# Reshaping a minibinder for human B9 domain-containing protein 2

Our target is human B9 domain-containing protein 2. Its binding site combines an aromatic surface with an exposed strand edge, bordered by arginines.

Target sequence: MAEVHVIGQIIGASGFSESSLFCKWGIHTGAAWKLLSGVREGQTQVDTPQIGDMAYWSHPIDLHFATKGLQGWPRLHFQVWSQDSFGRCQLAGYGFCHVPSSPGTHQLACPTWRPLGSWREQLARAFVGGGPQLLHGDTIYSGADRYRLHTAAGGTVHLEIGLLLRNFDRYGVEC

Starting binder: DEERRRILRRRMEQALLMVEFLFGADSIEELREKVRNGEIPKRIVIDAGPNREFIIDFSSDEEVEVYYYDENGDREVLKLR

Structure prediction before any mutation:
Amino acid sequence: MAEVHVIGQIIGASGFSESSLFCKWGIHTGAAWKLLSGVREGQTQVDTPQIGDMAYWSHPIDLHFATKGLQGWPRLHFQVWSQDSFGRCQLAGYGFCHVPSSPGTHQLACPTWRPLGSWREQLARAFVGGGPQLLHGDTIYSGADRYRLHTAAGGTVHLEIGLLLRNFDRYGVEC
Amino acid sequence: DEERRRILRRRMEQALLMVEFLFGADSIEELREKVRNGEIPKRIVIDAGPNREFIIDFSSDEEVEVYYYDENGDREVLKLR
């Protein structure tokens, strides 16, 4: 059985106009993947940028997976939230990225998107519901050729991800 | 400018990951199955702000295409299997 260690940190975020920021994160994998140690989700503390527009969290990620195949490679997702002086929290952006597939240390810059309009609440429920199954195609789409999601640009989440692979040579397939 | 292309490709890949998450798919192939079954549309447009959009296009059975357009007429295509 092949094994993957994902060891690193969510360094922080830049480019957000909001000040007091924190990040909720999670990791999703396909059915062939099993978490051996660590926690699939977490939340940073609040940080207020003091110089420039960079909030710093230095939030550790330390996950160990076993897998029977390459399909369903680990994917990170983020919610960047702001907190105002009254303690109210508002979503500043969503981010998504793959865990890199090559061993070694990687610097990642993950852009975020702020949903606008009616689908905003549907996306928020997907994060609360703990899964990537929010929209029902039959009830929302009637064989349409296209569907439009309204967003605004958010800031960027910065990560440092170290990847350690074990026993992948027996699968022989490049991702 | 090579770095700008790398950043843009990453945004295009992220747009596809957003769609995977929204429609409950764990892979590109699962997304294609949902498109074939009529559960999601063949094209999803992500309006990324004024005069910028990404289009995820599942018309091909062999690859998904992600298009980017902005106000300057800049166009990029990422093809993923």
């Amino acid at each position: 059985m092949a094994e993957v260690h994902v060891i690193g940190q969510i360094i922080g975020a830049s480019g957000f106009s909001e000040s007091s920021l924190f990040c909720k994160w999670g990791i999703h994998t396909g059915a062939a993947w099993k978490l051996l140690s660590g926690v699939r989700e977490g939340q940073t503390q609040v940080d207020t940028p003091q110089i420039g527009d960079m909030a710093y969290w230095s939030h550790p990620i330390d996950l160990h997976f076993a897998t029977k195949g390459l399909q369903g490679w680990p994917r990170l997702h983020f919610q960047v939230w702001s907190q105002d002086s009254f303690g109210r929290c508002q979503l500043a952006g969503y981010g998504f990225c793959h865990v890199p597939s090559s061993p070694g240390t990687h610097q990642l810059a993950c852009p975020t998107w702020r949903p606008l309009g009616s689908w905003r609440e549907q996306l928020a429920r997907a994060f609360v519901g703990g899964g990537p199954q929010l929209l029902h195609g039959d009830t929302i789409y009637s064989g349409a050729d296209r569907y439009r999601l309204h967003t605004a640009a958010g800031g960027t989440v910065h990560l440092e991800i170290g990847l350690l692979l074990r026993n992948f040579d027996r699968y022989g397939v490049e991702c | 400018d090579e770095e700008r292309r790398r950043i843009l490709r990453r945004r295009m890949e992220q747009a596809l990951l957003m769609v995977e998450f929204l429609f409950g798919a764990d892979s590109i192939e699962e997304l294609r199955e949902k498109v074939r079954n009529g559960e999601i549309p063949k094209r999803i447009v992500i309006d990324a702000g004024p005069n910028r959009e990404f289009i995820i296009d599942f018309s091909s059975d062999e690859e998904v295409e992600v298009y980017y357009y902005d106000e300057n007429g800049d166009r990029e295509v990422l093809k993923l299997r």

All structures and binding effects here are predicted by computation, not measured in a laboratory.

The starting design is our current lead. Its first helix lies across the target's Phe96 and Trp113, while its first strand pairs with the target's backbone from Asp145 to Thr151. Every change below is in the binder.

## P41V, V45W and D47T

Is predicted binding gained or reduced with these changes? Neither; it is about the same. Trp45 and Thr47 preserve the strand pairing, and Val41, in the preceding loop, still rests against the target's Arg146 and Tyr147. Pairing uses backbone atoms, which may explain the tolerance.

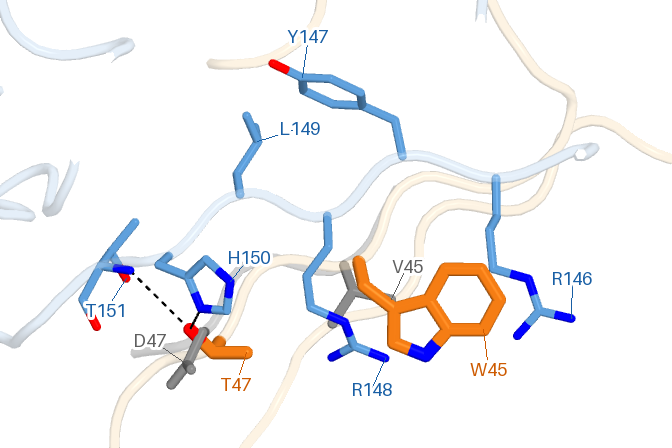
D47T and V45W beside target residues Arg146 to Thr151, with old side chains gray, new ones orange and the target's residues blue. The close-ups each come from a single predicted structure, whose polar contacts are dashed; some don't hold up in repeat predictions, and the text doesn't count them.

## Q14V, F23Y and D26E

Do these changes strengthen or weaken the modelled complex? They do neither. On the helix, Val14 replaces hydrogen bonds to the target's Phe96 and Pro111 backbone with packing alone, while Tyr23 shifts to target Leu135 and Ile140. In the next loop, Glu26 gives up the salt bridge to target Arg75, without evident net cost.

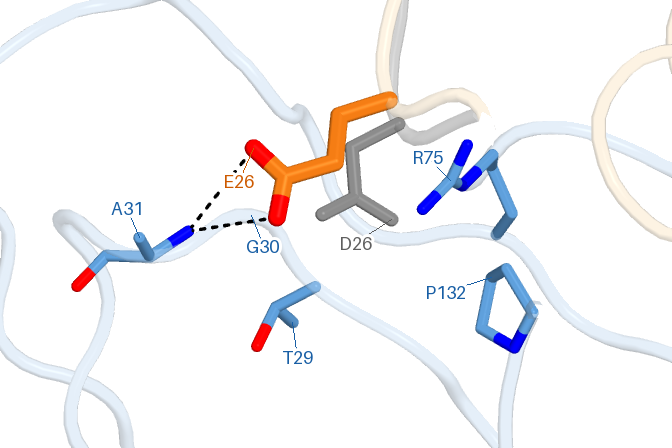
D26E near the target's Gly30, Ala31 and Arg75.

## R43P and D47R

What is this pair likely to do to binding? Likely very little. Proline lacks an amide hydrogen, and binder position 43 loses its backbone bonds to target Asp145 and Tyr147. Arg47 brings positive charge near the target's Arg148 but stays paired, so the rest of the strand may be holding things together.

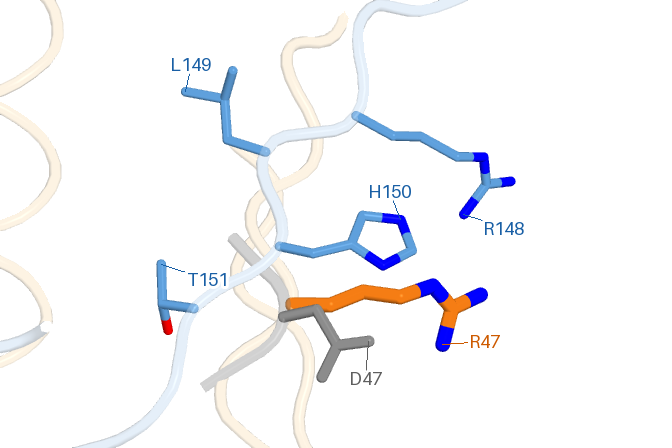
D47R beside the target's Arg148 and His150.

## L17M and D47E

Does this variant give the target a stronger partner than the current lead? No, it is predicted to be an equivalent one. The helix's Met17 covers the same surface as leucine. Glu47 adds a salt bridge to target Arg148, while the helix loses contact with target Leu123.

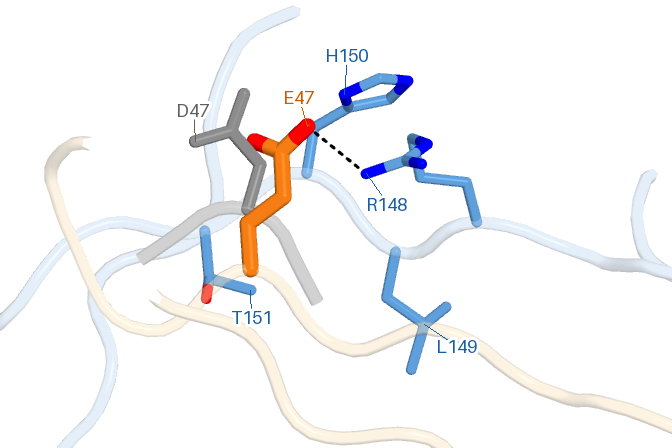
D47E alongside target residues Arg148 to Thr151.

## M18F and D47L

Would you call this variant a gain, a loss or neutral for binding? A predicted loss. The binder can no longer be placed reliably, so we have only the old contacts. Met18 lay against target Phe96 and Trp113, where a rigid ring may fit poorly. Leucine also cannot reproduce Asp47's hydrogen bond to target His150, although arginine did without it.

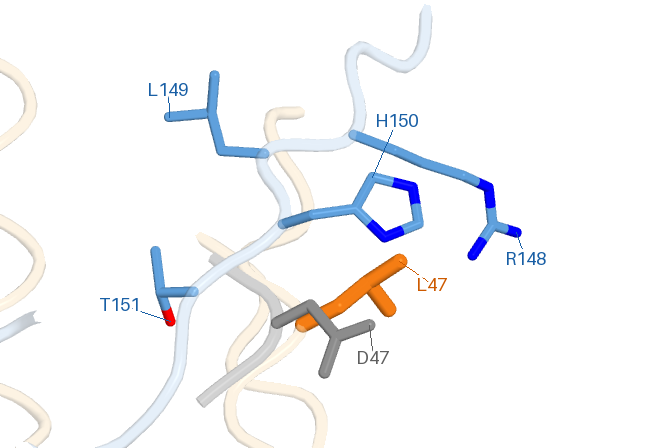
D47L with the target's Arg148, Leu149, His150 and Thr151.

## F23I, D47N and A48M

Is binding gained or reduced here? Neither, by prediction, though the binder sits differently. Ile23 loses phenylalanine's contact with target Tyr141, and Asn47 loses the bond to target His150. Met48 reaches target Trp113, which alanine only grazed, perhaps offsetting those losses.

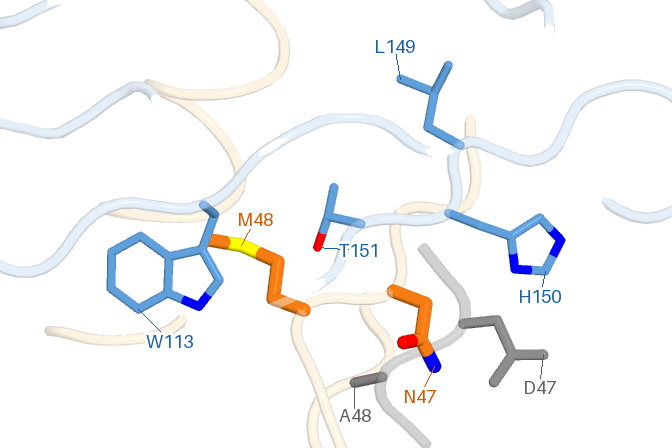
D47N and A48M near target Trp113 and His150, with the old binder laid onto the new pose.

## L17T, L22H and D26E

Do these changes strengthen or weaken the complex? In the model, neither. Thr17 covers less surface than leucine but hydrogen-bonds to target Arg75, which Glu26 leaves for target His28. His22 stays against target Trp119 and bonds to target Tyr147. These helix positions may accept polar groups because partners lie within reach.

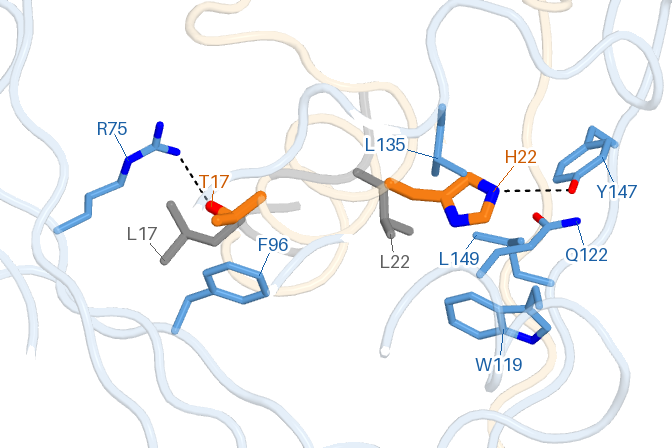
L22H and L17T among the target's Arg75, Phe96, Trp119 and Tyr147.

## R43Q, D47E and A48V

What are these strand changes likely to do to binding? Likely enhance it. With the pairing intact, Gln43 adds a hydrogen bond to target Arg146 and Glu47 lies against target His150, while Val48 only brushes the surface around target Trp113. D47E appeared earlier without benefit, but no change is isolated here. All three carry forward in the current lead.

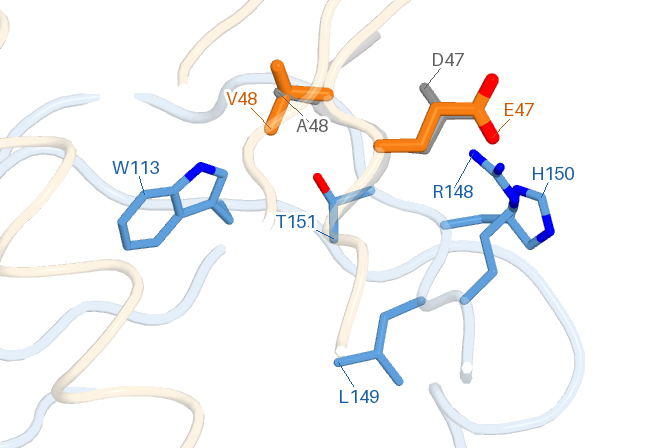
D47E and A48V near the target's Trp113, His150 and Thr151.

## L17M, V45I and K79R

Does this variant make a stronger partner? No, a comparable one is expected. Like leucine, Met17 lies against target Arg75, Phe96 and Cys97. Ile45, branched like valine, maintains the strand pairing, and binder position 79 has no consistent target contact before or after.

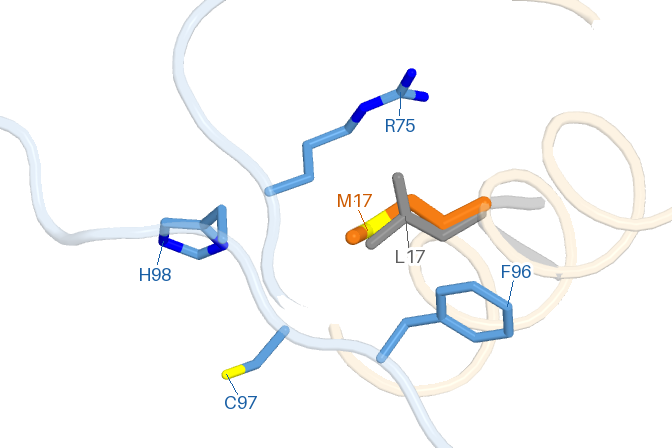
L17M beside the target's Arg75, Phe96, Cys97 and His98.

## Q14M, M18V and Q43Y

Is this trio a gain, a loss or neutral? A large predicted loss, with no dependable placement of the binder. Methionine cannot donate Gln14's hydrogen bonds to the target backbone, and Tyr43 may disturb the bond to target Arg146. Yet Val14 and Pro43 were tolerated, so suspicion falls on Val18: short and ill-suited to helices, it may not reach target Tyr94 and Phe96 as methionine does.

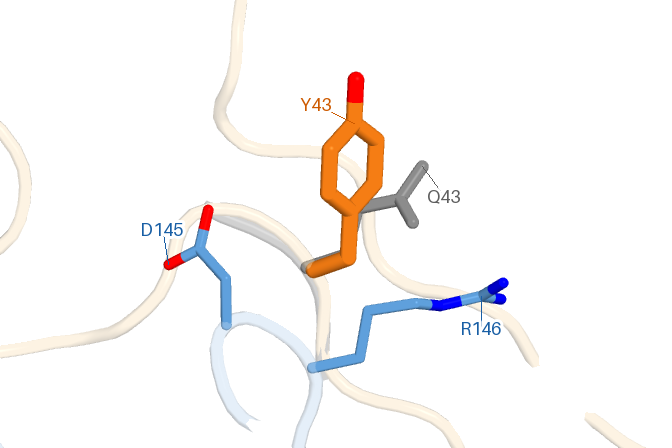
Q43Y near target Asp145 and Arg146, with the old binder laid onto the new pose.

## Q14N, D26E and Q43N

Is computed binding gained or reduced with these changes? Gained. The shorter Asn14 keeps a bond to the target's Phe96 backbone and trades the one to Pro111 for one to Trp113. Asn43 reproduces glutamine's contacts. Glu26 loses its hold on target Arg75, which the binder's Ala25 backbone now engages. The new Trp113 bond is a plausible contributor, though not tested alone. This variant becomes the current lead.

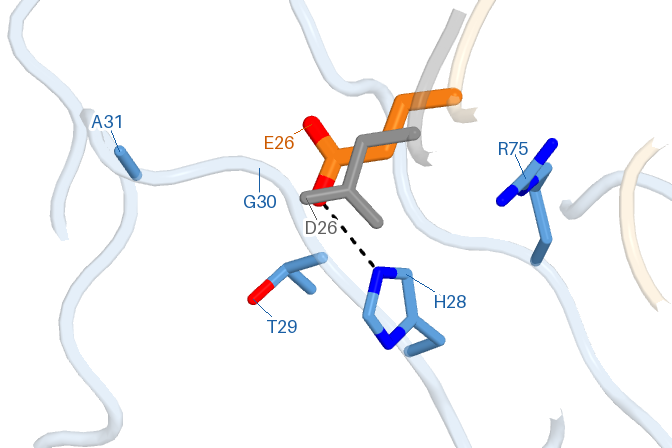
D26E near target residues His28 to Ala31 and Arg75.

## V45W and V48Y

Do these aromatic side chains strengthen or weaken the complex? They are predicted to strengthen it. Tyr48 keeps valine's contact with target Trp113 and extends over Ala152 and Ala153, while the binder's Gly49 gains a backbone bond to target Thr151. Trp45 stays paired and rests on target Arg148. Since V45W appeared earlier without benefit, the tyrosine's broad ring seems the likelier contributor. Both changes join the current lead.

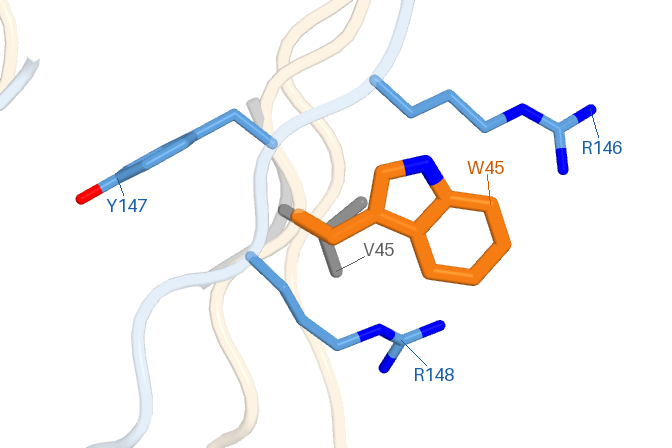
V45W beside the target's Arg146, Tyr147 and Arg148.

## N14Q, M18L and W45I

What are these changes likely to do to binding? Likely diminish it greatly. Gln14 loses asparagine's hydrogen bond to target Trp113, and Leu18 loses methionine's packing against that ring. Ile45 keeps tryptophan's contacts. Replacing Met18 again accompanies a setback, but these modest contact differences do not explain its size.

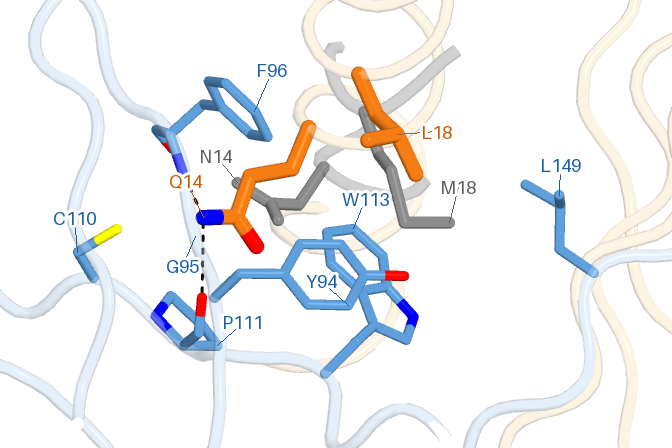
N14Q and M18L among the target's Tyr94, Phe96, Pro111 and Trp113.

## R11I, W45V and E47D

Does the target get a stronger partner from this variant? No, an equivalent one in the prediction. On the helix, Ile11 loses arginine's bond to the target's Thr112 backbone but still meets Trp113. Val45 remains paired, and Asp47 keeps the salt bridge to target Arg148. A large ring at binder position 45 therefore seems dispensable.

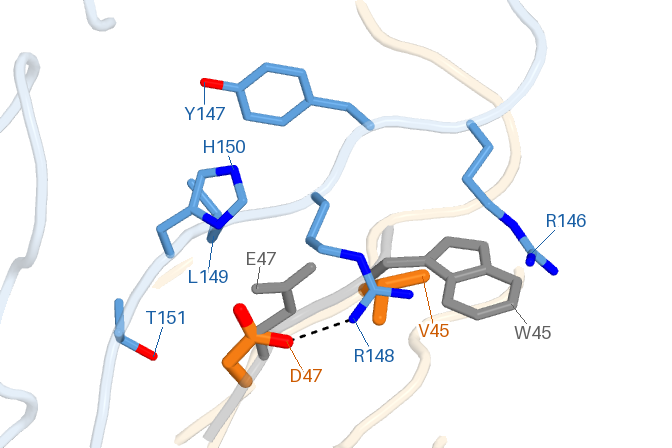
E47D and W45V alongside target residues Arg146 to Thr151.

## P41R, W45E and F54W

Should we expect a gain, a loss or no difference in binding? A large predicted loss, leaving the binder's placement uncertain. Pro41 lay against target Tyr147, Trp45 against target Arg148, and Phe54, on the second strand, against target Trp113. Arginine may loosen the loop, glutamate may destabilize the strand, or the larger Trp54 may crowd its neighbors; we cannot separate these possibilities.

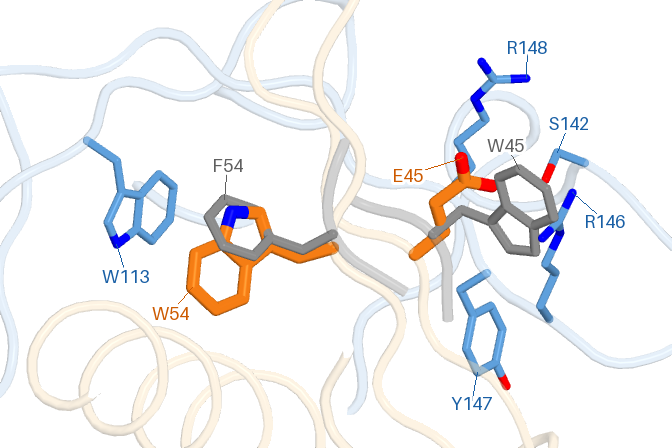
W45E and F54W near the target's Trp113, Tyr147 and Arg148.

## What the target wants from a binder

The best design carries Q14N, D26E, R43N, V45W, D47E and A48Y, and is predicted to bind far better than the start.

Final binder: DEERRRILRRRMENALLMVEFLFGAESIEELREKVRNGEIPKNIWIEYGPNREFIIDFSSDEEVEVYYYDENGDREVLKLR

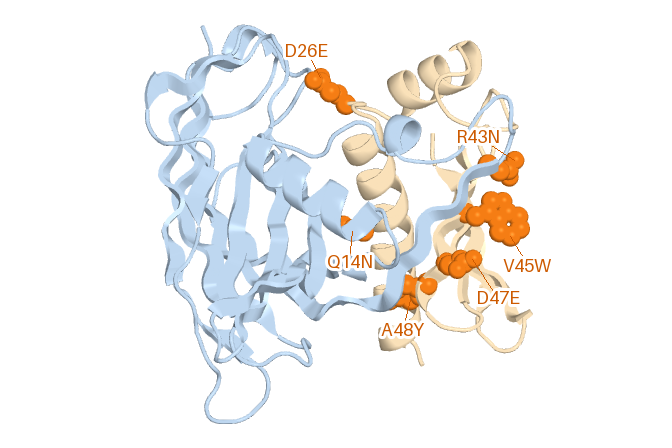
The final complex, with the target pale blue, the binder pale orange and side chains that differ from the start as orange spheres.

The predictions favor a helix that covers the target's aromatic surface: flexible Met18 against target Tyr94, Phe96 and Trp113, supported by the binder's hydrophobic Leu17 and Phe21. A short amide at binder position 14 can bond to both the target's Phe96 backbone and Trp113. At the margins, the binder's Glu20 meets target Arg75, and its Glu47 and Glu53 meet target Arg148.

They also favor a strand paired with the target's Tyr147, Leu149 and Thr151, with the binder's Ile46 and aromatic Tyr48 and Phe54 gathered around target Trp113. Binder positions 43, 45 and 47 accept varied side chains. The predictions argue against combining P41R, W45E and F54W, and against replacing Met18: every variant that does so fares worse, though each carries other changes too.